Mutating a minibinder against holo-[acyl-carrier-protein] synthase

The target was holo-[acyl-carrier-protein] synthase from Eggerthellaceae.

Target sequence: MIKGIGVDLASISETKDAIDGDPVFERYAFTQRERSYARSRGKAEEHFAVMLALKEAVTKALAPAAGKDVFDTKDIEVLHTAAGAPFVADTPSFSAFLAAHGIESVHVSATHEGEYACGIAVAEGPADNL

Starting binder sequence: RRSFLEKLLRIIENALQTLIRRLEAANAAAESDDDDDGGSAFSFAREREELKADIEEARQFVASLREKLERSQ

Structure prediction before any mutation:
């Protein structure tokens, strides 16, 4: 059963400006693995904007089940398969948060065009019993 | 812009709440330790100092973002 859906747009230029302007933002928004991935590839600002949009989309997808409970945006860690497809790291803390709110898995996809990165997330879990 | 600044503000506020929760846990752990735990008490004190510094940094950044949002009105 779908427990929630989230979508987010992140401006690539505003993401670049935030990262260039204050290292505090980058340190609180992204893990070391995410920062290394984005900078090991061309157009780092596009990768950061995609990751930011995905993190925000995941937060929105979880909100119907999680209510007022919050998960640190940094710890919604975006990794990539060998084929380059994004996914959220299956860390103990993230898995525990999902389980606490009746969510089994989170699926993500992203794209970018022009000025914006777009992230989408779908939260899945067991059907509500009667 | 304003919607992007609001996104940054949410991110940093979430980080700040996490840091505060960690400091509270570190304080509780220090209070529940036996009296003969000098090494553990020293380790908790160092962790608490680092968390306090991070909390202050995050609070200053939140204040900066809120100021920028007010000026964007």
């Amino acid at each position: 059963m779908i427990k929630g859906i989230g979508v987010d747009l992140a401006s690539i230029s505003e993401t670049k400006d935030a990262i260039d302007g204050d290292p505090v933002f980058e340190r609180y928004a992204f893990t070391q693995r995410e920062r290394s991935y984005a900078r090991s590839r061309g157009k780092a600002e596009e990768h950061f904007a995609v990751m930011l949009a995905l993190k925000e989309a995941v937060t929105k997808a979880l909100a119907p089940a999680a209510g007022k409970d919050v998960f640190d945006t940094k710890d919604i860690e975006v990794l990539h398969t060998a084929a380059g497809a994004p996914f959220v790291a299956d860390t103990p803390s993230f898995s525990a948060f999902l389980a606490a709110h009746g969510i089994e898995s989170v699926h993500v996809s992203a794209t970018h065009e022009g000025e914006y990165a777009c992230g989408i997330a779908v939260a899945e879990g067991p059907a509500d019993n009667l | 812009r304003r919607s992007f600044l609001e996104k940054l503000l949410r991110i940093i506020e979430n980080a700040l709440q996490t840091l505060i929760r960690r400091l509270e846990a570190a304080n509780a752990a220090a209070e529940s330790d036996d009296d003969d735990d000098g090494g553990s008490a020293f380790s908790f004190a160092r962790e608490r100092e680092e968390l306090k510094a991070d909390i202050e940094e995050a609070r200053q950044f939140v204040a900066s973002l809120r100021e920028k949002l007010e000026r964007s009105q």

All structures and outcomes described here were computed rather than measured, by predicting each complex and assessing its interface.

1. With asparagine in place of Arg10 and glutamate in place of Ile11, both in its first helix, the binder was predicted to bind far more loosely than the reference, initially the starting design. Arg10 had formed a salt bridge with target Glu56, and Ile11 had rested against target Ala29 and Thr73. The candidate could not be placed reliably. Removing a charge pair and putting an acid on a largely nonpolar patch could each have hurt.

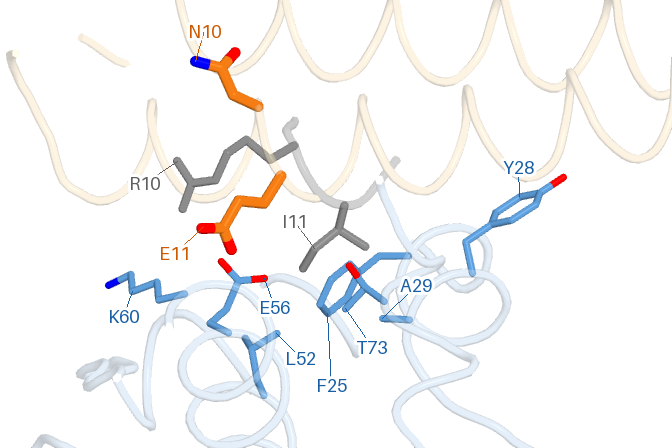
Asparagine and glutamate in place of Arg10 and Ile11, laid onto the earlier pose, with old side chains gray, new ones orange and target residues, including Ala29, Glu56 and Thr73, blue. These views use one predicted model apiece and draw its polar contacts as dashes; the text counts only contacts that most of the models share.

2. A candidate with histidine in place of Arg1 and isoleucine in place of Arg21 was compared with the reference, and its predicted binding was about equivalent. Residue 1, in the binder's opening loop, kept its backbone hydrogen bond to target Glu14, which needed no particular side chain. Arg21, in the first helix, had only grazed target Val70, and isoleucine found no lasting contact. Neither mutation was kept.

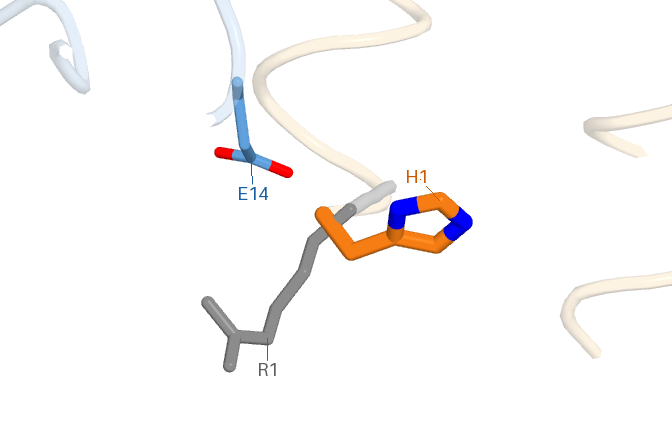
Histidine in place of Arg1, beside target Glu14.

3. Where proline stood in place of Ala15 and tyrosine in place of Phe61, predicted affinity slipped. Binder residue 15 shifted its contact from target Tyr28 to Asp72, and binder Glu57 lost its hydrogen bond to Tyr28. In the second helix, Tyr61 retained the contacts with target Asp22, Val24 and Phe25. Proline may have distorted the first helix, although the two mutations were not tested apart.

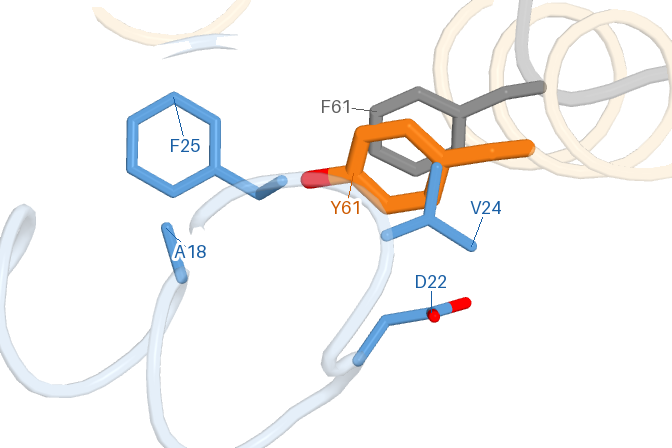
Tyrosine in place of Phe61, near target Asp22, Val24 and Phe25.

4. With histidine in place of Arg1 and aspartate in place of Glu57, interaction with the target was predicted to be disfavoured. Asp57, in the second helix, kept the salt bridge to target Arg27 but lost the packing against Val24 and the hydrogen bond to Tyr28. That tyrosine gained contacts with binder Asp54 and parted from binder Ile12. Since His1 had seemed harmless earlier, aspartate's shorter reach was the likelier cause.

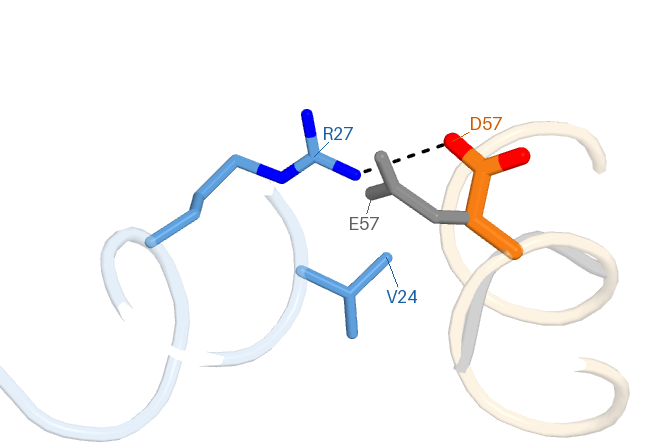
Aspartate in place of Glu57, near target Val24 and Arg27, with the old binder laid onto the new pose.

5. Put simply, arginine in place of Lys7 and glycine in place of Thr18 made the modelled binder stick less tightly. Arg7, in the first helix, kept the salt bridge to target Asp8 and added a hydrogen bond to the Leu9 backbone, but lost lysine's packing against Glu56. Binder Leu8 gained contact with target Ala18, while binder Ile12 left target Tyr28. Residue 18 only brushed target Asp72 either way, though glycine may have loosened the helix.

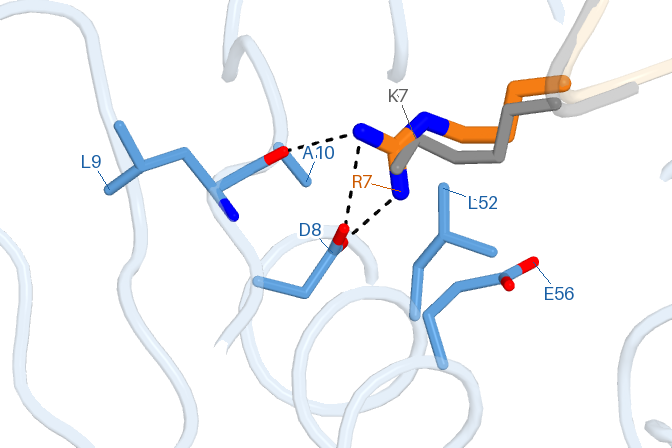
Arginine in place of Lys7, near target Asp8, Leu9, Leu52 and Glu56.

6. As for serine in place of Arg1 and leucine in place of Phe61, this candidate was predicted to bind much like the reference and was not adopted. Ser1 added a hydrogen bond to target Glu14. Leu61 still met target Val24 but no longer Asp22 or Phe25, while binder Ile11 picked up contact with Phe25. A smaller hydrophobic residue thus seemed tolerable at 61, perhaps because the gains offset the losses.

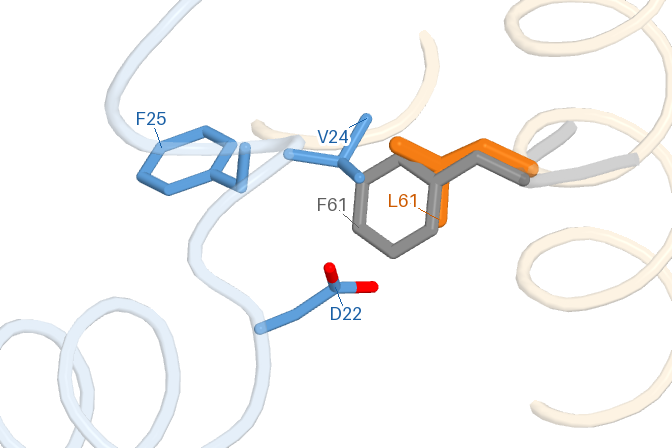
Leucine in place of Phe61, beside target Asp22, Val24 and Phe25.

7. The candidate carrying tyrosine in place of Phe4 and phenylalanine in place of Arg21 was weighed against the reference, and its computed binding was worse. Phe4, early in the first helix, had nestled among target Glu14, Thr15, Ala18 and Leu52, whereas Arg21 had been peripheral. Tyrosine's hydroxyl may have been hard to bury there, but no trustworthy arrangement of the complex emerged to support that idea.

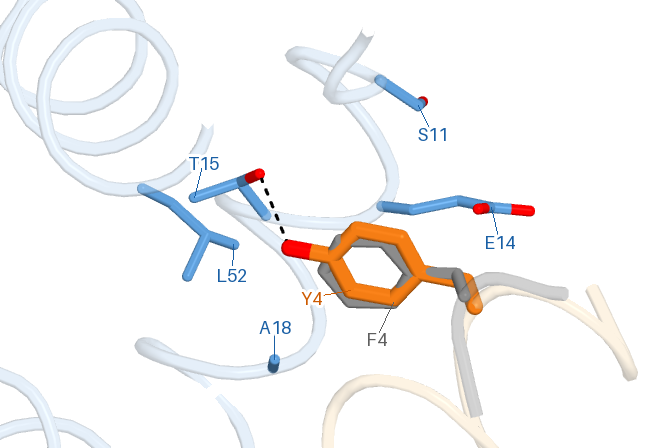
Tyrosine in place of Phe4, among target Glu14, Thr15, Ala18 and Leu52.

8. Where aspartate was put in place of Leu19 and glutamine in place of Phe61, predicted affinity fell steeply. Leu19, in the first helix, had only skimmed target Tyr28, while Phe61 had covered target Val24 and Phe25. The candidate's position on the target was uncertain. Both mutations replaced hydrophobic side chains with polar ones, which plausibly weakened the interface, the binder's own fold or both.

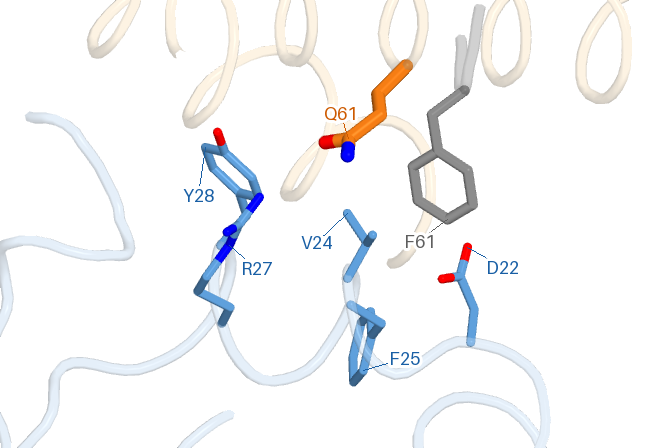
Glutamine in place of Phe61, near target Asp22, Val24 and Phe25.

9. With phenylalanine in place of Ala58 as the only mutation, the modelled interaction was strongly disfavoured. This second-helix alanine had made only glancing contact with target Tyr28. The prediction gave no dependable placement for the candidate, so its new contacts were unknown. A large, rigid ring probably did not fit the space beside that tyrosine.

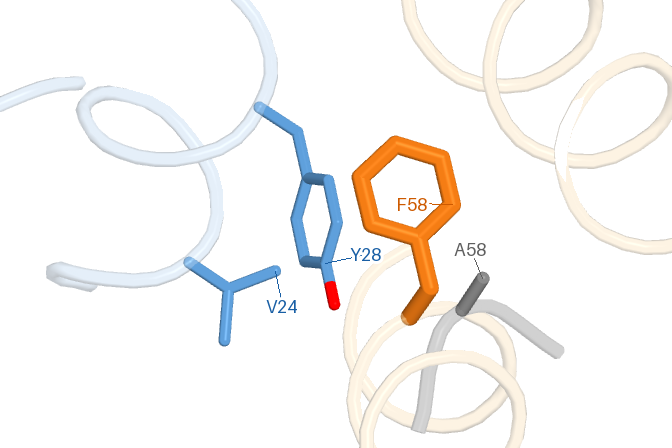
Phenylalanine in place of Ala58, near target Val24 and Tyr28.

10. In short, histidine in place of Ala15 was predicted to make the binder stick more tightly. Alanine had reached only target Tyr28, whereas histidine also lay against Asp72 and Lys74 and hydrogen-bonded to Asp72. Its polar ring apparently suited a site with both aromatic and charged neighbours. Binder Thr18 also gained a hydrogen bond to Asp72, binder Ile11 met target Glu56, and binder Ile12 traded target Tyr28 for Phe25. This candidate became the reference.

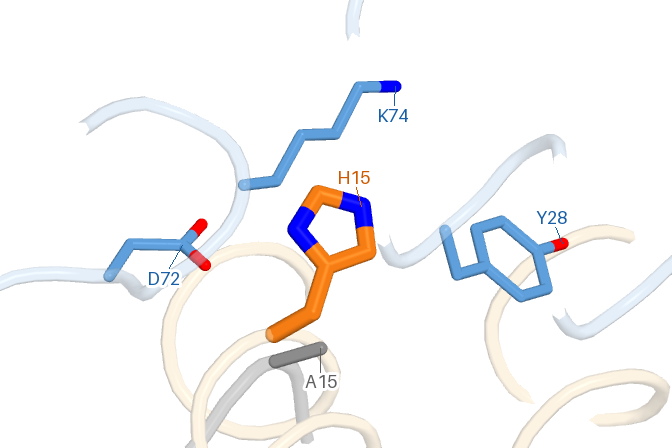
Histidine in place of Ala15, among target Tyr28, Asp72 and Lys74.

11. Given glutamine in place of Leu8 and serine in place of Asn14, both in the first helix, the binder was expected to bind more tightly. Gln8 lay against target Phe25, as leucine had. Asn14 had scarcely engaged the target, but the shorter serine hydrogen-bonded to both the backbone and side chain of target Thr73. Binder Phe4 gained contact with target Ala18, while binder Ile11 left target Glu56. The new bonds offered a plausible explanation, though neither mutation was isolated. Both entered the reference.

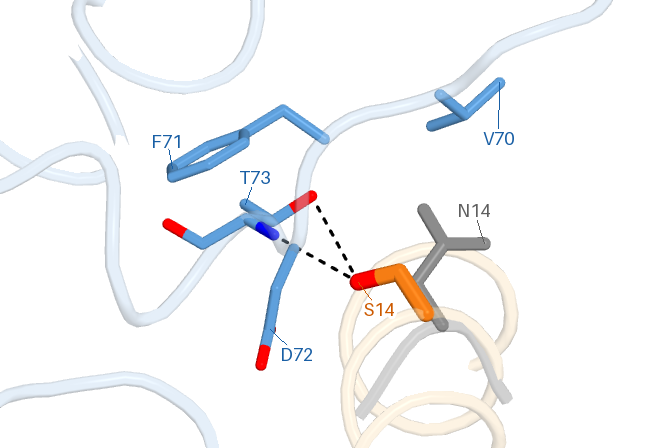
Serine in place of Asn14, beside target Val70, Phe71, Asp72 and Thr73.

12. When methionine in place of His15 was assessed against the reference, predicted binding was far worse. Methionine still touched target Tyr28 and Lys74, but lost both the packing and the hydrogen bond with Asp72. Binder Ser14 also lost its bonds to target Thr73, although binder Ile11 gained contact with target Phe25. Bulk alone therefore seemed insufficient at 15, where histidine probably steadied a small polar network.

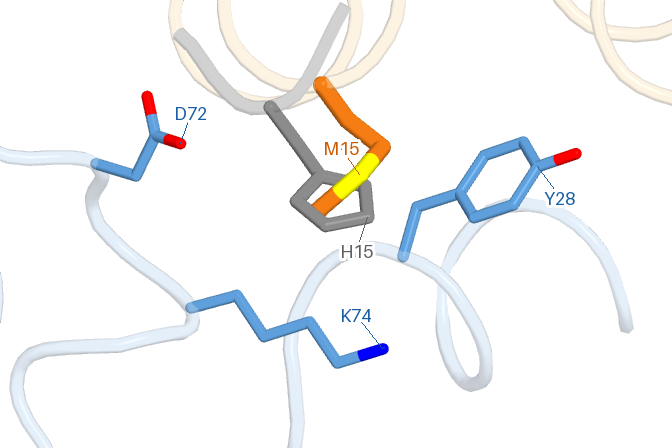
Methionine in place of His15, among target Tyr28, Asp72 and Lys74.

13. Where leucine stood in place of Gln8 and glutamate in place of Thr18, computed affinity dropped. Leu8 still met target Phe25, while Glu18 lay against target Asp72 without threonine's hydrogen bond. Binder Phe4 lost contact with target Ala18, and binder Ser14 lost its bond to the side chain of target Thr73. Repulsion between the neighbouring acids was a reasonable explanation, though the return to leucine may have contributed.

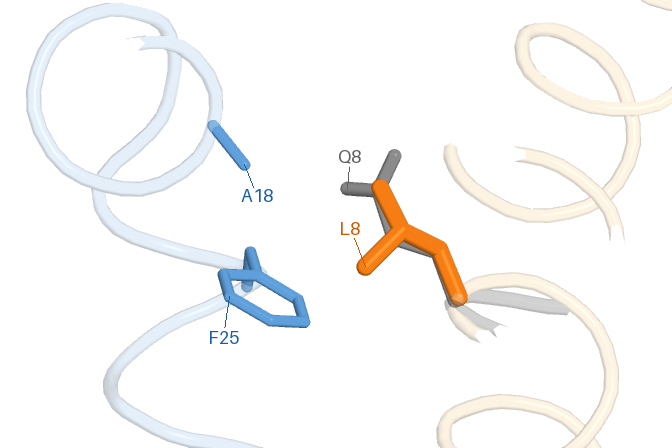
Leucine in place of Gln8, near target Ala18 and Phe25.

14. With alanine in place of Thr18 and leucine in place of Ala58, interaction with the target was predicted to be favoured. Binder Ala18 stayed against target Asp72 without a hydrogen bond, and Leu58 settled against target Tyr28. Binder Asp54 exchanged its backbone bond to Tyr28 for a side-chain bond and packing, and binder Ser14 added a bond to the backbone of target Phe71. Leucine may have filled space that alanine left empty and phenylalanine overfilled, while alanine may have supported the first helix. The pair was carried forward in the new reference.

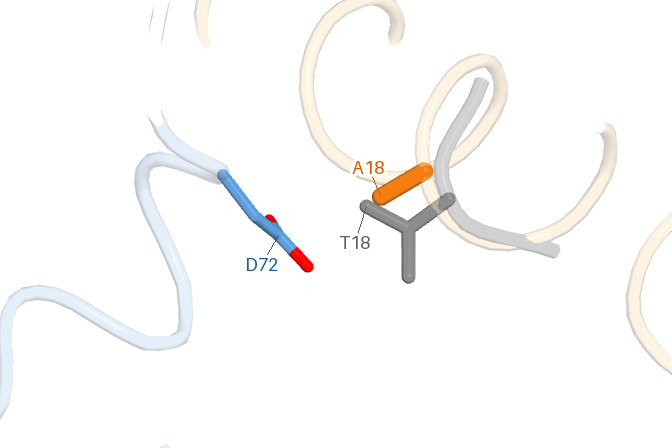
Alanine in place of Thr18, beside target Asp72.

15. Put plainly, asparagine in place of Ser14 and glycine in place of Phe61 made the modelled binder stick less tightly. Asn14 lost serine's hydrogen bonds to target Phe71 and Thr73. Gly61 hardly reached target Val24 and left Asp22 and Phe25 altogether, while binder Lys7 exchanged target Ala10 for Leu52. Both a polar attachment and a hydrophobic one had gone, and either loss could have explained the result.

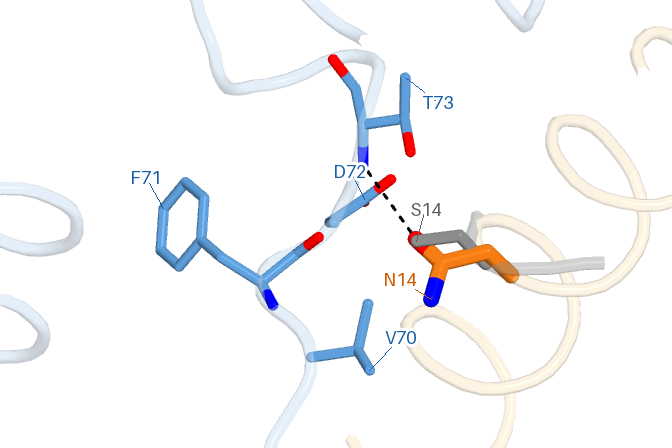
Asparagine in place of Ser14, beside target Val70, Phe71, Asp72 and Thr73.

16. As for arginine in place of Lys7 on its own, the candidate was predicted to bind more loosely. Arginine kept the salt bridge to target Asp8 and the bond to the Leu9 backbone, and added a salt bridge to Glu56. However, lysine's packing against target Ala10 and Glu56 disappeared, as did binder Ser14's bonds to the target's Phe71 backbone and Thr73 side chain. The broader charged group may have nudged the helix, costing more than the added bridge repaid.

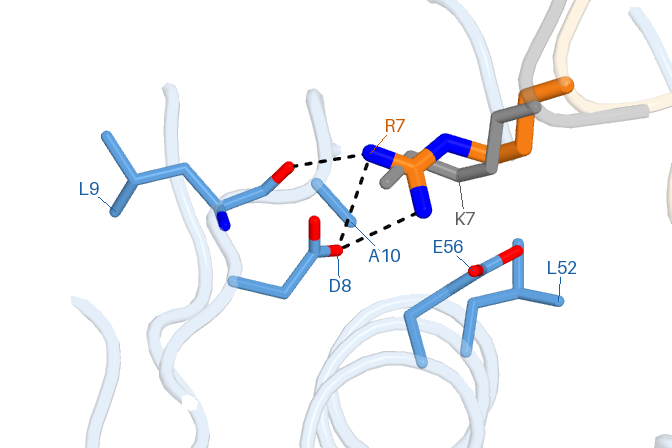
Arginine in place of Lys7, near target Asp8, Leu9, Ala10 and Glu56.

17. A candidate with leucine in place of Phe4 and glycine in place of Asp54 was set against the reference, and its predicted binding was worse. Leu4 retained target Glu14 but no longer reached Thr15, Ala18 or Leu52. Gly54, in the second helix, gave up the hydrogen bond and packing with target Tyr28. Both smaller residues seemed to leave gaps, and their effects could not be separated.

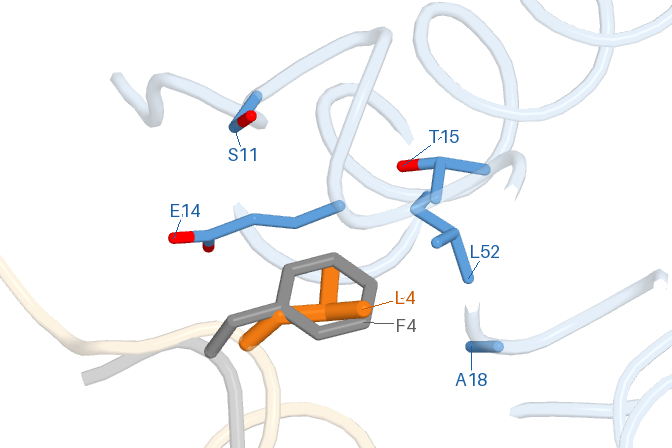
Leucine in place of Phe4, near target Glu14, Thr15, Ala18 and Leu52.

18. With methionine in place of both Phe4 and Ile12, the modelled interaction was essentially unaffected. Met4 kept contact with target Glu14, Thr15 and Leu52, losing only Ala18. Met12, also in the first helix, retained target Phe25 and Tyr28 and added Ala29. Methionine's long, flexible chain seemed to replace the ring more fully than leucine had, although a gain at 12 could have masked a loss at 4. The reference stayed unchanged.

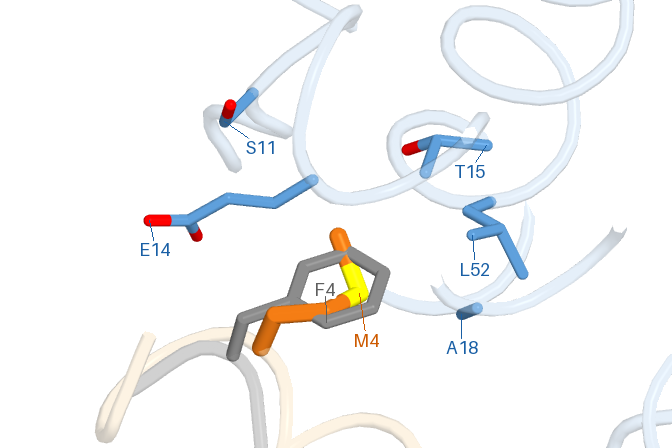
Methionine in place of Phe4, near target Glu14, Thr15, Ala18 and Leu52.

19. Where isoleucine was put in place of Gln8 and leucine in place of Arg21, predicted affinity declined. Ile8 rested against target Phe25 just as glutamine had, and Leu21 lost only a faint contact with target Val70. The contacts did not explain this result.

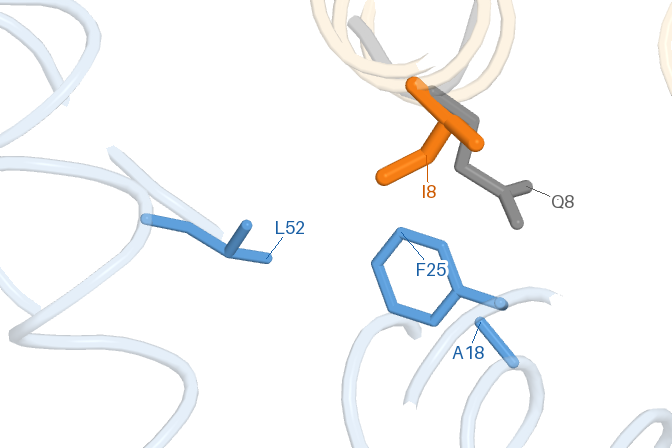
Isoleucine in place of Gln8, near target Ala18, Phe25 and Leu52.

The best design overall was candidate 14, whose predicted binding was far better than that of the starting binder. It carried glutamine in place of Leu8, serine in place of Asn14, histidine in place of Ala15, alanine in place of Thr18 and leucine in place of Ala58.

Final binder sequence: RRSFLEKQLRIIESHLQALIRRLEAANAAAESDDDDDGGSAFSFAREREELKADIEELRQFVASLREKLERSQ

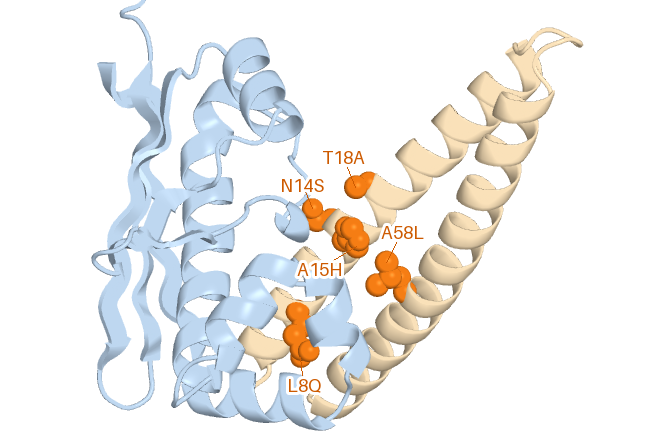
The whole final complex, with the target pale blue, the binder pale orange and the side chains that differ from the start as orange spheres.

Taken together, the predictions favoured a binder that covered the target's hydrophobic patches and flanked them with closely fitted polar contacts. Binder position 4 suited a large nonpolar side chain reaching target Thr15 and Leu52, either phenylalanine or, alongside Met12, methionine. Binder Ile11, Ile12, Leu58 and Phe61 covered the surface around target Val24, Phe25, Tyr28 and Ala29, with leucine apparently tolerable at 61. Glutamine at 8 and alanine at 18 belonged to favoured pairs, but their individual value remained unresolved.

Among the polar contacts, the clearest preference was for histidine at binder position 15, where it could both pack and hydrogen-bond to target Asp72. The predictions also favoured designs with a small hydroxyl side chain at 14, facing target Phe71 and Thr73, and lysine over arginine at 7, facing target Asp8. Binder Arg10 paired with target Glu56, while binder Asp54 and Glu57 engaged target Tyr28, the glutamate also bridging to Arg27.

The substitutions to avoid, each predicted to weaken binding on its own, were arginine at 7, methionine at 15 and phenylalanine at 58. Paired mutations argued less conclusively against tyrosine or leucine at 4, losing the positive charge at 10, acids at 11, 18 or 19, proline at 15, a shorter acid at 57, glutamine at 61, and glycine at helical positions facing the target.